Interviewer: What is the target, and where is its site?

Designer: It is a galactosyltransferase C-terminal domain-containing protein from the insect group Endopterygota, possibly just one domain of it. The site spans loops rich in aromatic residues and helices bearing charged ones.

Interviewer: The target sequence is: MHDVDLLPLNDNLRYEFPENGPLHISGPEYHPKYHYAAFIGGILLLRMEHFEQLNGMSNRYWGWGLEDDEFYVRIKEAGLEVSRPKNITTGTNNTFLHVHDRVHRRRDTTKCFNQREITRKRDRETGLSTLKYAIHSRRELTVDGVPVTVLNVDLFCDKQKTPWCECETKSENVSEKIPKKKWPPVKL

Our binder, a nanobody, starts as: EVQLVESGGGLVQPGGSLRLSCAASGYTEDIFFQGWYRQAPGKGREFVAAILVFGFTNYADSVKGRFTISRDNSKNTVYLQMNSLRAEDTAVYYCAALGFDDISYFYWGQGTQVTVSS

Predicted structure:
Amino acid sequence: MHDVDLLPLNDNLRYEFPENGPLHISGPEYHPKYHYAAFIGGILLLRMEHFEQLNGMSNRYWGWGLEDDEFYVRIKEAGLEVSRPKNITTGTNNTFLHVHDRVHRRRDTTKCFNQREITRKRDRETGLSTLKYAIHSRRELTVDGVPVTVLNVDLFCDKQKTPWCECETKSENVSEKIPKKKWPPVKL
Amino acid sequence: EVQLVESGGGLVQPGGSLRLSCAASGYTEDIFFQGWYRQAPGKGREFVAAILVFGFTNYADSVKGRFTISRDNSKNTVYLQMNSLRAEDTAVYYCAALGFDDISYFYWGQGTQVTVSS
């Protein structure tokens, strides 16, 4: 699984086969933005059998974020060990380029109220076994001699199970911004 | 915003025990991650243990089996039970938290000194 807007900059960073468990390529020591020890997002390699064992990712996350954090807990509860690249010296600034065009692709980071509650209660019910989608189109492309399959899918919004699947922006009140105290950088 | 206050540090002999407390106040419903980092003299700050909003715990390898993190939701307080203390555990212990609103920024306590010495 690979975020499309995260580009590797270090030639020594290898996408090795994840023989013994999930391999988190964009670890907290290397990701440009996220540095907490439980962070599993960005680029994660795992065996298909492990993805199936975990029942994939939760279907209950429709707003921004937390779907990867739920997946982290699935990994740990299954007793799988997350590995990360070692001896990469380029740090959080020079290992990956986060390519996001804010002018043409506005980022909606608003969380729906449901997402915090889903996260607190956990989702042990949904995943591969409950996934509902339809294939809208399938295209075969060749990019620099490499075959690429593109699937365009339609997702189904079940308002009884995922009532905020069309997360509407609540009226935003101007909140008082409290200055955050920053401490020296955390060594990971 | 979230404020963190640590307590329970002190001087202890090797093989002894201490219990650290981290009380959270303010917008505590925003807390996604709360845990402990430590900084030994002349070293960088390192991860010790954390508890996620899911209730899942995470430990550094150096403390697994000796340290236990727990949470009292009624008091918004996270505890670090430190057993079988070693000289290498001597550090300033900092409580840390991440909020749901921005998981890219840590809130820090002021730190509490733990000294393991005979």
């Amino acid at each position: 699984m690979h975020d499309v807007d995260l580009l590797p900059l270090n030639d020594n960073l290898r996408y090795e086969f994840p023989e013994n468990g999930p391999l988190h390529i964009s670890g907290p020591e290397y990701h440009p933005k996220y540095h907490y020890a439980a962070f599993i997002g960005g680029i994660l390699l795992l065996r298909m059998e492990h993805f199936e064992q975990l029942n994939g990712m939760s279907n209950r996350y429709w707003g921004w974020g937390l779907e990867d954090d739920e997946f982290y807990v699935r990994i740990k509860e299954a007793g799988l060990e997350v590995s990360r690249p070692k001896n990469i010296t380029t740090g959080t600034n020079n290992t990956f380029l986060h390519v996001h065009d804010r002018v043409h692709r506005r980022r909606d980071t608003t969380k729906c109220f449901n997402q915090r509650e889903i996260t607190r209660k956990r989702d042990r019910e949904t995943g591969l076994s409950t996934l509902k989608y339809a294939i809208h189109s399938r295209r075969e492309l060749t990019v620099d001699g490499v075959p690429v399959t593109v699937l365009n899918v339609d997702l189904f919004c079940d308002k009884q199970k995922t009532p905020w699947c069309e997360c509407e922006t609540k009226s935003e009140n101007v909140s008082e911004k409290i200055p955050k105290k920053k401490w020296p950088p955390v060594k990971l | 915003e979230v404020q963190l206050v640590e307590s329970g540090g002190g001087l202890v002999q090797p093989g002894g025990s201490l219990r650290l407390s981290c009380a959270a106040s303010g917008y505590t419903e925003d807390i996604f991650f709360q845990g402990w980092y430590r900084q030994a003299p002349g070293k960088g700050r390192e991860f010790v243990a954390a508890i996620l909003v899911f209730g899942f715990t995470n430990y550094a390898d150096s403390v697994k089996g000796r340290f236990t993190i727990s949470r009292d939701n009624s008091k918004n307080t996270v505890y670090l039970q430190m057993n079988s203390l070693r000289a290498e555990d001597t550090a300033v212990y900092y409580c840390a938290a991440l909020g749901f609103d921005d998981i890219s920024y840590f809130y820090w306590g002021q730190g509490t000194q733990v000294t393991v010495s005979s």

Numbering is sequential along each chain, with no antibody scheme. How is each step judged?

Designer: Against the template, meaning the best design so far. Every structure and outcome here is computed, and none is measured.

Interviewer: We begin with threonine in place of Asp101, a CDR3 residue salt-bridged to target Arg116. Is complex formation favoured or disfavoured?

Designer: Disfavoured, in the prediction, and no reliable pose emerges. Neutral threonine cannot keep the salt bridge, which probably explains the loss.

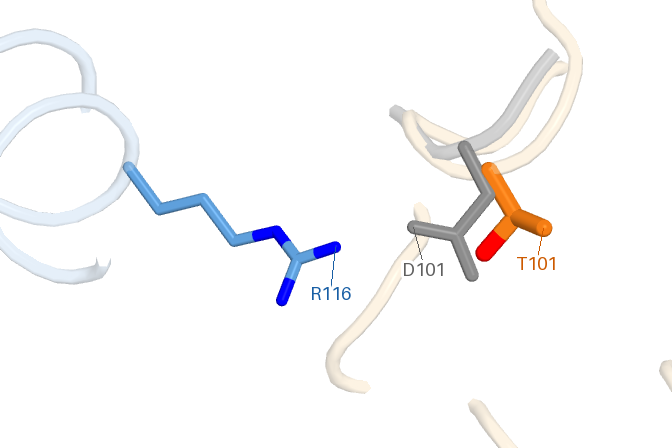
Threonine (orange) in place of binder Asp101 (gray), laid onto the earlier pose beside target Arg116 (blue). Here and below, any dashes link polar atoms that lie close in one sampled model; the discussion ignores those that don't recur across predictions.

Interviewer: In CDR3, Ile103 rests against target Tyr34 and Tyr36. Is tryptophan in its place a gain-of-binding substitution?

Designer: No, predicted binding is about neutral, so isoleucine stays. Tryptophan keeps both tyrosines and reaches target Trp64, Gly65, Leu66 and Lys111, but the extra contact brings no evident benefit.

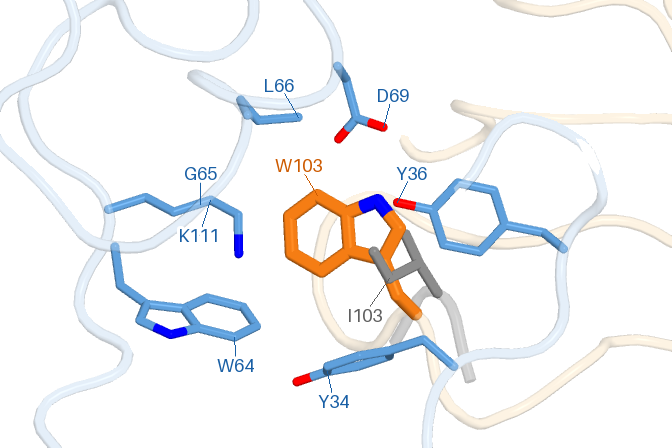
Tryptophan in place of binder Ile103, with target Tyr34, Tyr36, Trp64, Leu66 and Lys111.

Interviewer: In CDR1, Asp30 also forms a salt bridge with target Arg116. Is binding better with proline there, or not?

Designer: It's predicted to be far worse, with no dependable pose. Proline removes the charge and restricts the backbone, and either could be responsible.

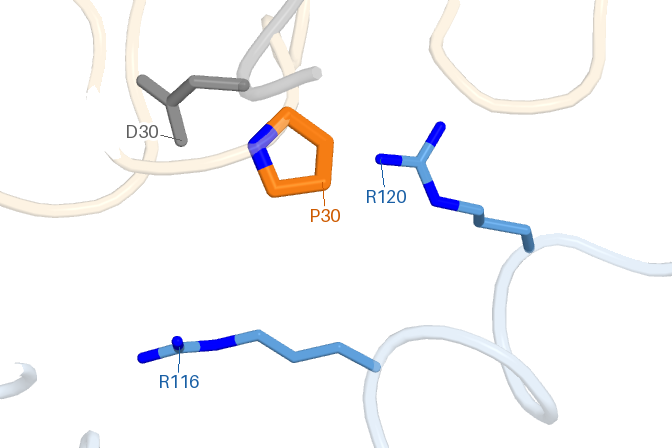
Proline in place of binder Asp30, with target Arg116 and Arg120.

Interviewer: In CDR2, Phe54 touches target Asp69, Glu70, Val73, Thr119 and Arg122, while binder Asn58 hydrogen-bonds to target Tyr72. Is the complex favoured by glycine in place of Phe54 together with tryptophan in place of Asn58?

Designer: Favoured, as modelled, and this becomes the template. Gly54 only grazes target Arg120. Trp58 keeps a hydrogen bond to target Tyr72 and lies against it, Ala37, Ala38 and Lys76.

Elsewhere, binder Phe33 gains target Ala38, and binder Phe100 gains target Gly65 and Gln115. Binder Phe32 loses target Asp69, and binder Leu52 loses target Ala38 and Tyr72. Taking a greasy ring out of charged surroundings may help, as may the packing at 58, but the effects can't be separated.

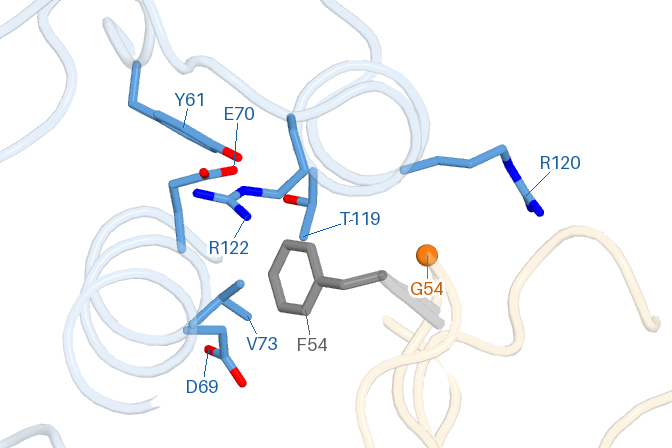
Glycine in place of binder Phe54, with target Asp69, Glu70, Val73, Thr119, Arg120 and Arg122.

Interviewer: In CDR3, Tyr105 leans on target Lys182. Should tryptophan in its place count as a gain?

Designer: No, it loses a great deal of predicted binding. Tryptophan still meets that lysine, and binder Ile103 picks up target Tyr36, so the contacts don't explain the drop.

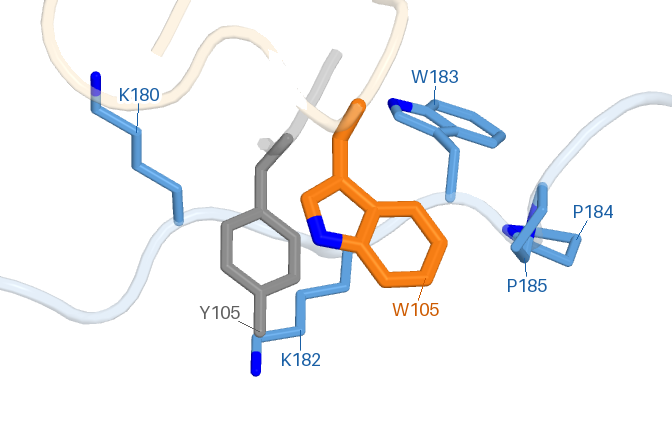
Tryptophan in place of binder Tyr105, with target Lys180, Lys182 and Trp183.

Interviewer: CDR1's Phe32 touches target Tyr36 and Leu66, and CDR3's Phe106 touches target His35 and Tyr36. Is binding better with tyrosine in place of each?

Designer: It's computed to be much worse, and the binder's placement becomes uncertain. Burying a hydroxyl without a partner may be costly, though either substitution could be to blame.

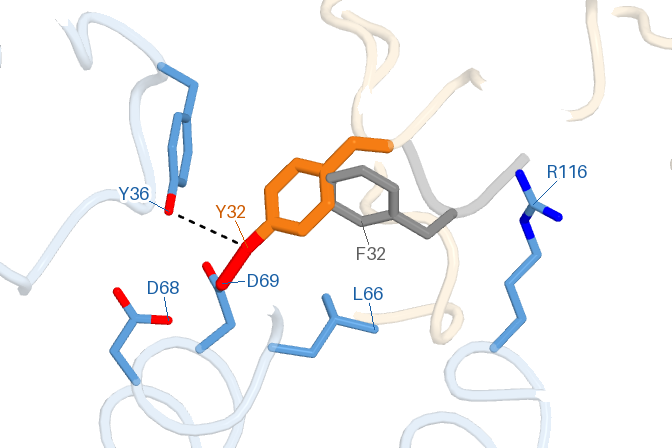
Tyrosine in place of binder Phe32, with target Tyr36, Leu66 and Asp69.

Interviewer: CDR2's Phe56 meets target Val73 and Glu77, and CDR3's Leu98 meets target Tyr36. Do isoleucine in place of Phe56 and aspartate in place of Leu98 favour the complex?

Designer: The prediction strongly disfavours it and offers no trustworthy pose. I suspect the cost of burying a charge against the target's tyrosine, but losing the ring at 56 could matter too.

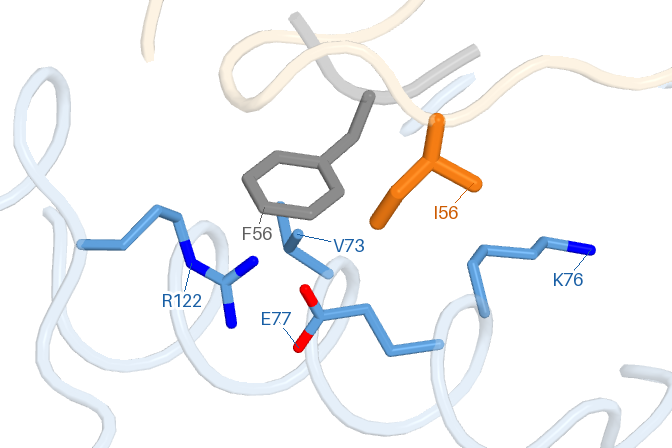
Isoleucine in place of binder Phe56, with target Val73, Lys76 and Glu77.

Interviewer: In CDR3, Ser104 sits against target Lys33 and Tyr34. Does aspartate in its place gain binding?

Designer: No, predicted binding falls sharply, without a settled pose. The nearby lysine might suggest a salt bridge, but this spot may be too tight or too shielded from water for a carboxylate.

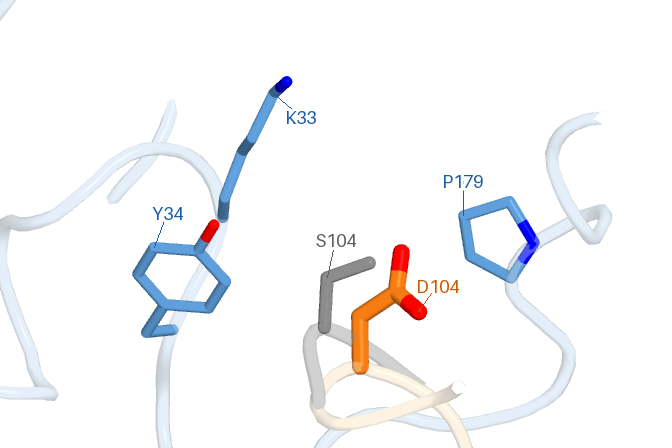
Aspartate in place of binder Ser104, with target Lys33, Tyr34 and Pro179.

Interviewer: CDR1's Phe33 contacts target Tyr36 and Ala38, while binder Gly54 brushes target Arg120. Is binding better with methionine in place of Phe33 and arginine in place of Gly54?

Designer: It's far worse in the model, which can't place the binder reliably. Arginine may crowd the site or repel the target's arginines, and methionine gives up aromatic packing. Their shares are unknown.

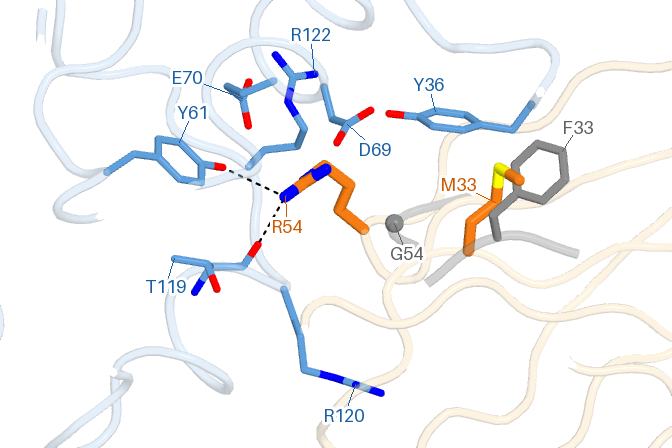
Arginine in place of binder Gly54 and methionine in place of Phe33, with target Tyr36, Asp69, Glu70, Arg120 and Arg122.

Interviewer: CDR2's Val53 rests on target Thr119 and Arg120, and CDR3's Asp102 just reaches target Lys180. Is the complex favoured by glutamine in place of Val53 plus tyrosine in place of Asp102?

Designer: Heavily disfavoured, by prediction, with no convincing pose. Losing valine's compact fit or aspartate's negative charge could each contribute.

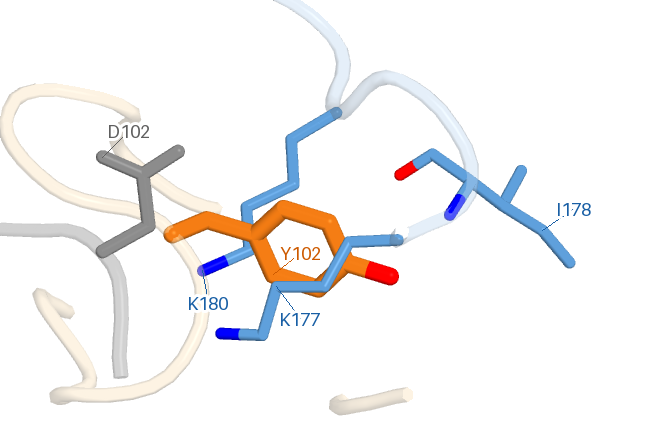
Tyrosine in place of binder Asp102, laid onto the earlier pose, with target Lys177, Ile178 and Lys180.

Interviewer: Back to Leu98, against target Tyr36. Is valine in its place a gain-of-binding substitution?

Designer: Yes, it gains predicted binding and becomes the template. Valine keeps the contact while the pose shifts: binder Ile103 gains target Tyr36, and binder Tyr107 leaves target Lys180. A shorter hydrophobic side chain may let CDR3 settle more closely around the target's tyrosine.

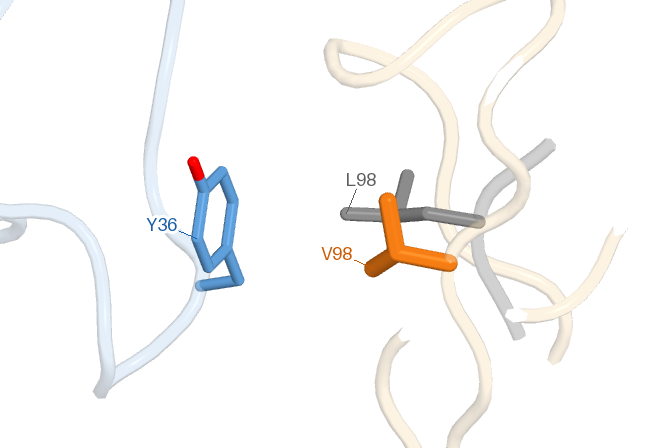
Valine in place of binder Leu98, with target Tyr36.

Interviewer: Binder Ile103 now touches target Tyr34, Tyr36 and Trp64. Is binding better with asparagine there, or not?

Designer: It's predicted to be worse. Asparagine keeps the tyrosines but loses the tryptophan, and a polar amide probably suits this aromatic patch less well than isoleucine does.

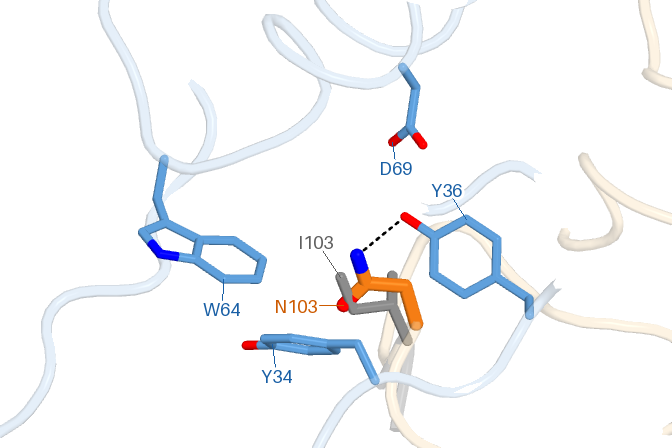
Asparagine in place of binder Ile103, with target Tyr34, Tyr36 and Trp64.

Interviewer: What about tyrosine in place of Val53, which still lies on target Thr119 and Arg120? Is complex formation favoured?

Designer: Disfavoured, as computed. Tyrosine touches the same residues, so the contacts give no clear reason, though its bulk may be awkward.

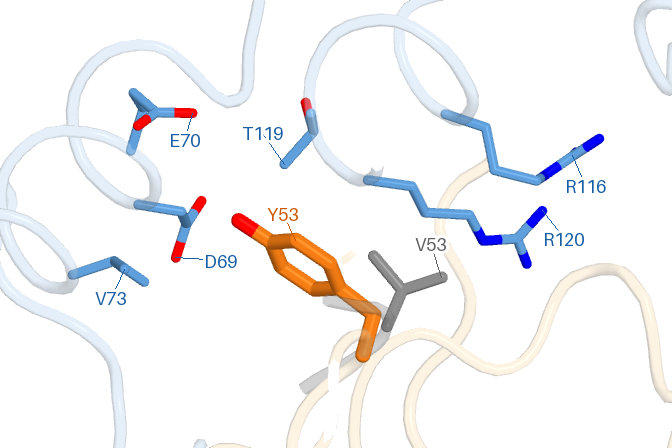
Tyrosine in place of binder Val53, with target Arg116, Thr119 and Arg120.

Interviewer: In this template, Asp30 only skims target Arg116. Does arginine in its place gain binding?

Designer: No, the predicted loss is large, and the pose is unresolved. Repulsion between the arginines is plausible, since charges interact even without close contact. Both this and proline remove the negative charge.

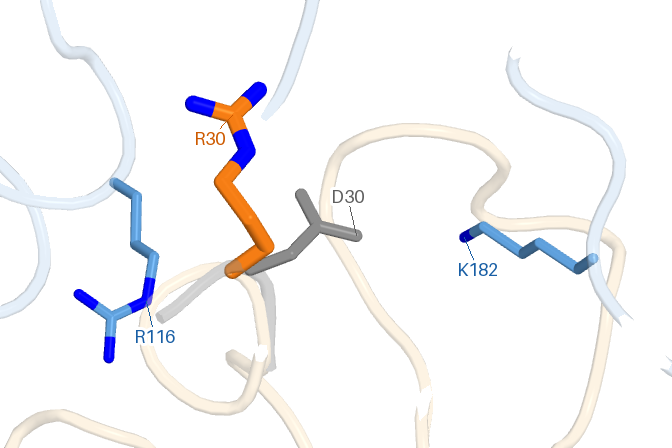
Arginine in place of binder Asp30, laid onto the earlier pose, with target Arg116 and Lys182.

Interviewer: Binder Trp58 now contacts target Ala38, Tyr72 and Lys76, hydrogen-bonding to the tyrosine. Is binding better with leucine in its place?

Designer: Better, yes, in the prediction, and it becomes the template. Leucine nestles against target Ala37, Ala38 and Tyr72 without the hydrogen bond. Nonpolar fit seems to matter more here than that bond.

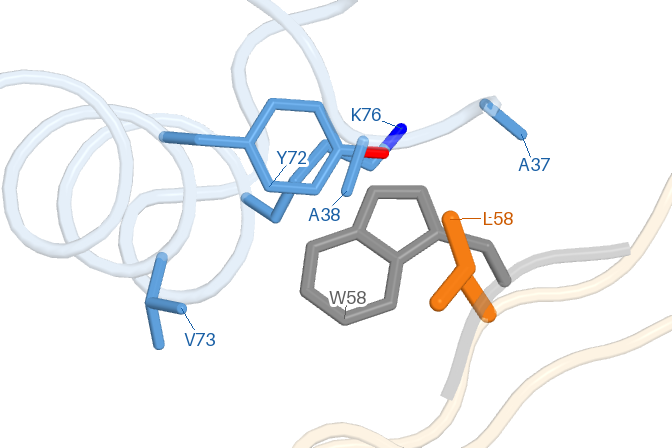
Leucine in place of binder Trp58, with target Ala37, Ala38, Tyr72 and Lys76.

Interviewer: Binder Asp101 retains its salt bridge to target Arg116. Does arginine in its place favour the complex?

Designer: It is strongly disfavoured in the model. The pose moves, and Arg101 finds no lasting contact. As with threonine the bridge is gone, and like charges probably add repulsion.

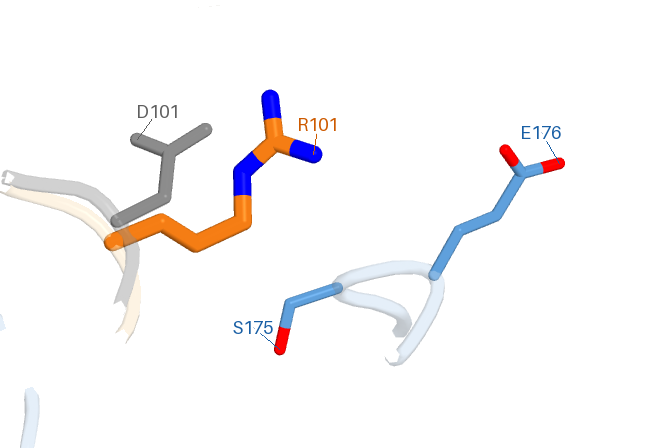
Arginine in place of binder Asp101, with the old binder laid onto the new pose, and target Ser175 and Glu176.

Interviewer: Binder Phe33 lies against target Tyr36, Ala37 and Ala38. Should leucine in its place count as a gain?

Designer: No, predicted binding is about the same, so phenylalanine stays. The pose shifts, and leucine only brushes target Tyr36 and Ala38. Binder Tyr37 loses its hydrogen bond to the backbone of target Ala37, and binder Val98 loses target Tyr36. The contacts don't explain why this costs so little.

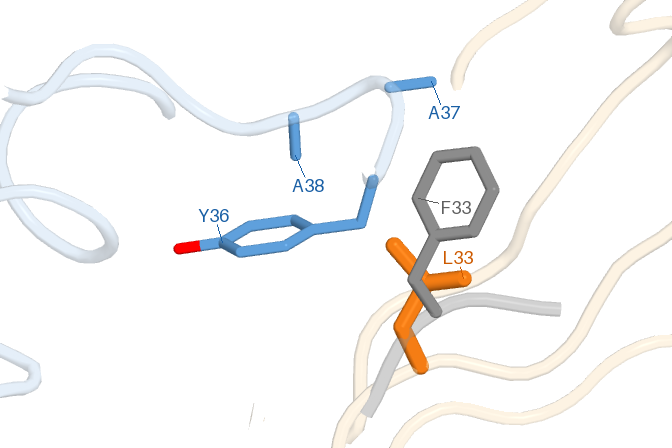
Leucine in place of binder Phe33, with target Tyr36, Ala37 and Ala38.

Interviewer: Which design comes out best overall?

Designer: The one with glycine in place of Phe54, leucine in place of Asn58 and valine in place of Leu98. Its predicted binding is far better than the starting design's, and its interface is modelled with confidence.

Its sequence is: EVQLVESGGGLVQPGGSLRLSCAASGYTEDIFFQGWYRQAPGKGREFVAAILVGGFTLYADSVKGRFTISRDNSKNTVYLQMNSLRAEDTAVYYCAAVGFDDISYFYWGQGTQVTVSS

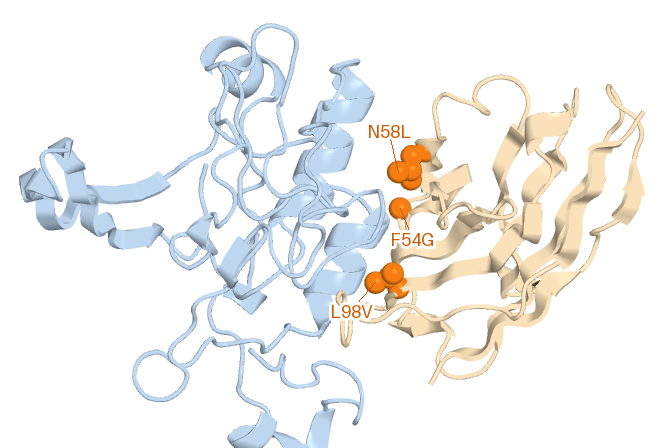
The whole final complex, with the target pale blue, the binder pale orange and side chains that differ from the start as orange spheres.

Interviewer: So what does this target want from a binder?

Designer: The predictions favour aspartates at binder positions 30 and 101, facing target Arg116. They also favour hydrophobic cover for target Tyr36, supplied by binder Phe32, Phe33, Val98, Ile103 and Phe106. Valine beats leucine at 98, while leucine at 33 and tryptophan at 103 are tolerated.

In CDR2, they favour compact valine at 53 and leucine at 58, beside target Tyr72. Glycine at 54 is carried along but never tested alone. Binder Phe56 covers target Val73, Lys76 and Glu77, and binder Phe100, never varied, meets target Leu66, Lys111 and Arg116.

They argue against removing or reversing those two negative charges, and against asparagine at 103, aspartate at 104, tyrosine at 53 and tryptophan at 105. Added polarity at 32, 98 or 106 also looks risky, though that evidence comes only from paired substitutions.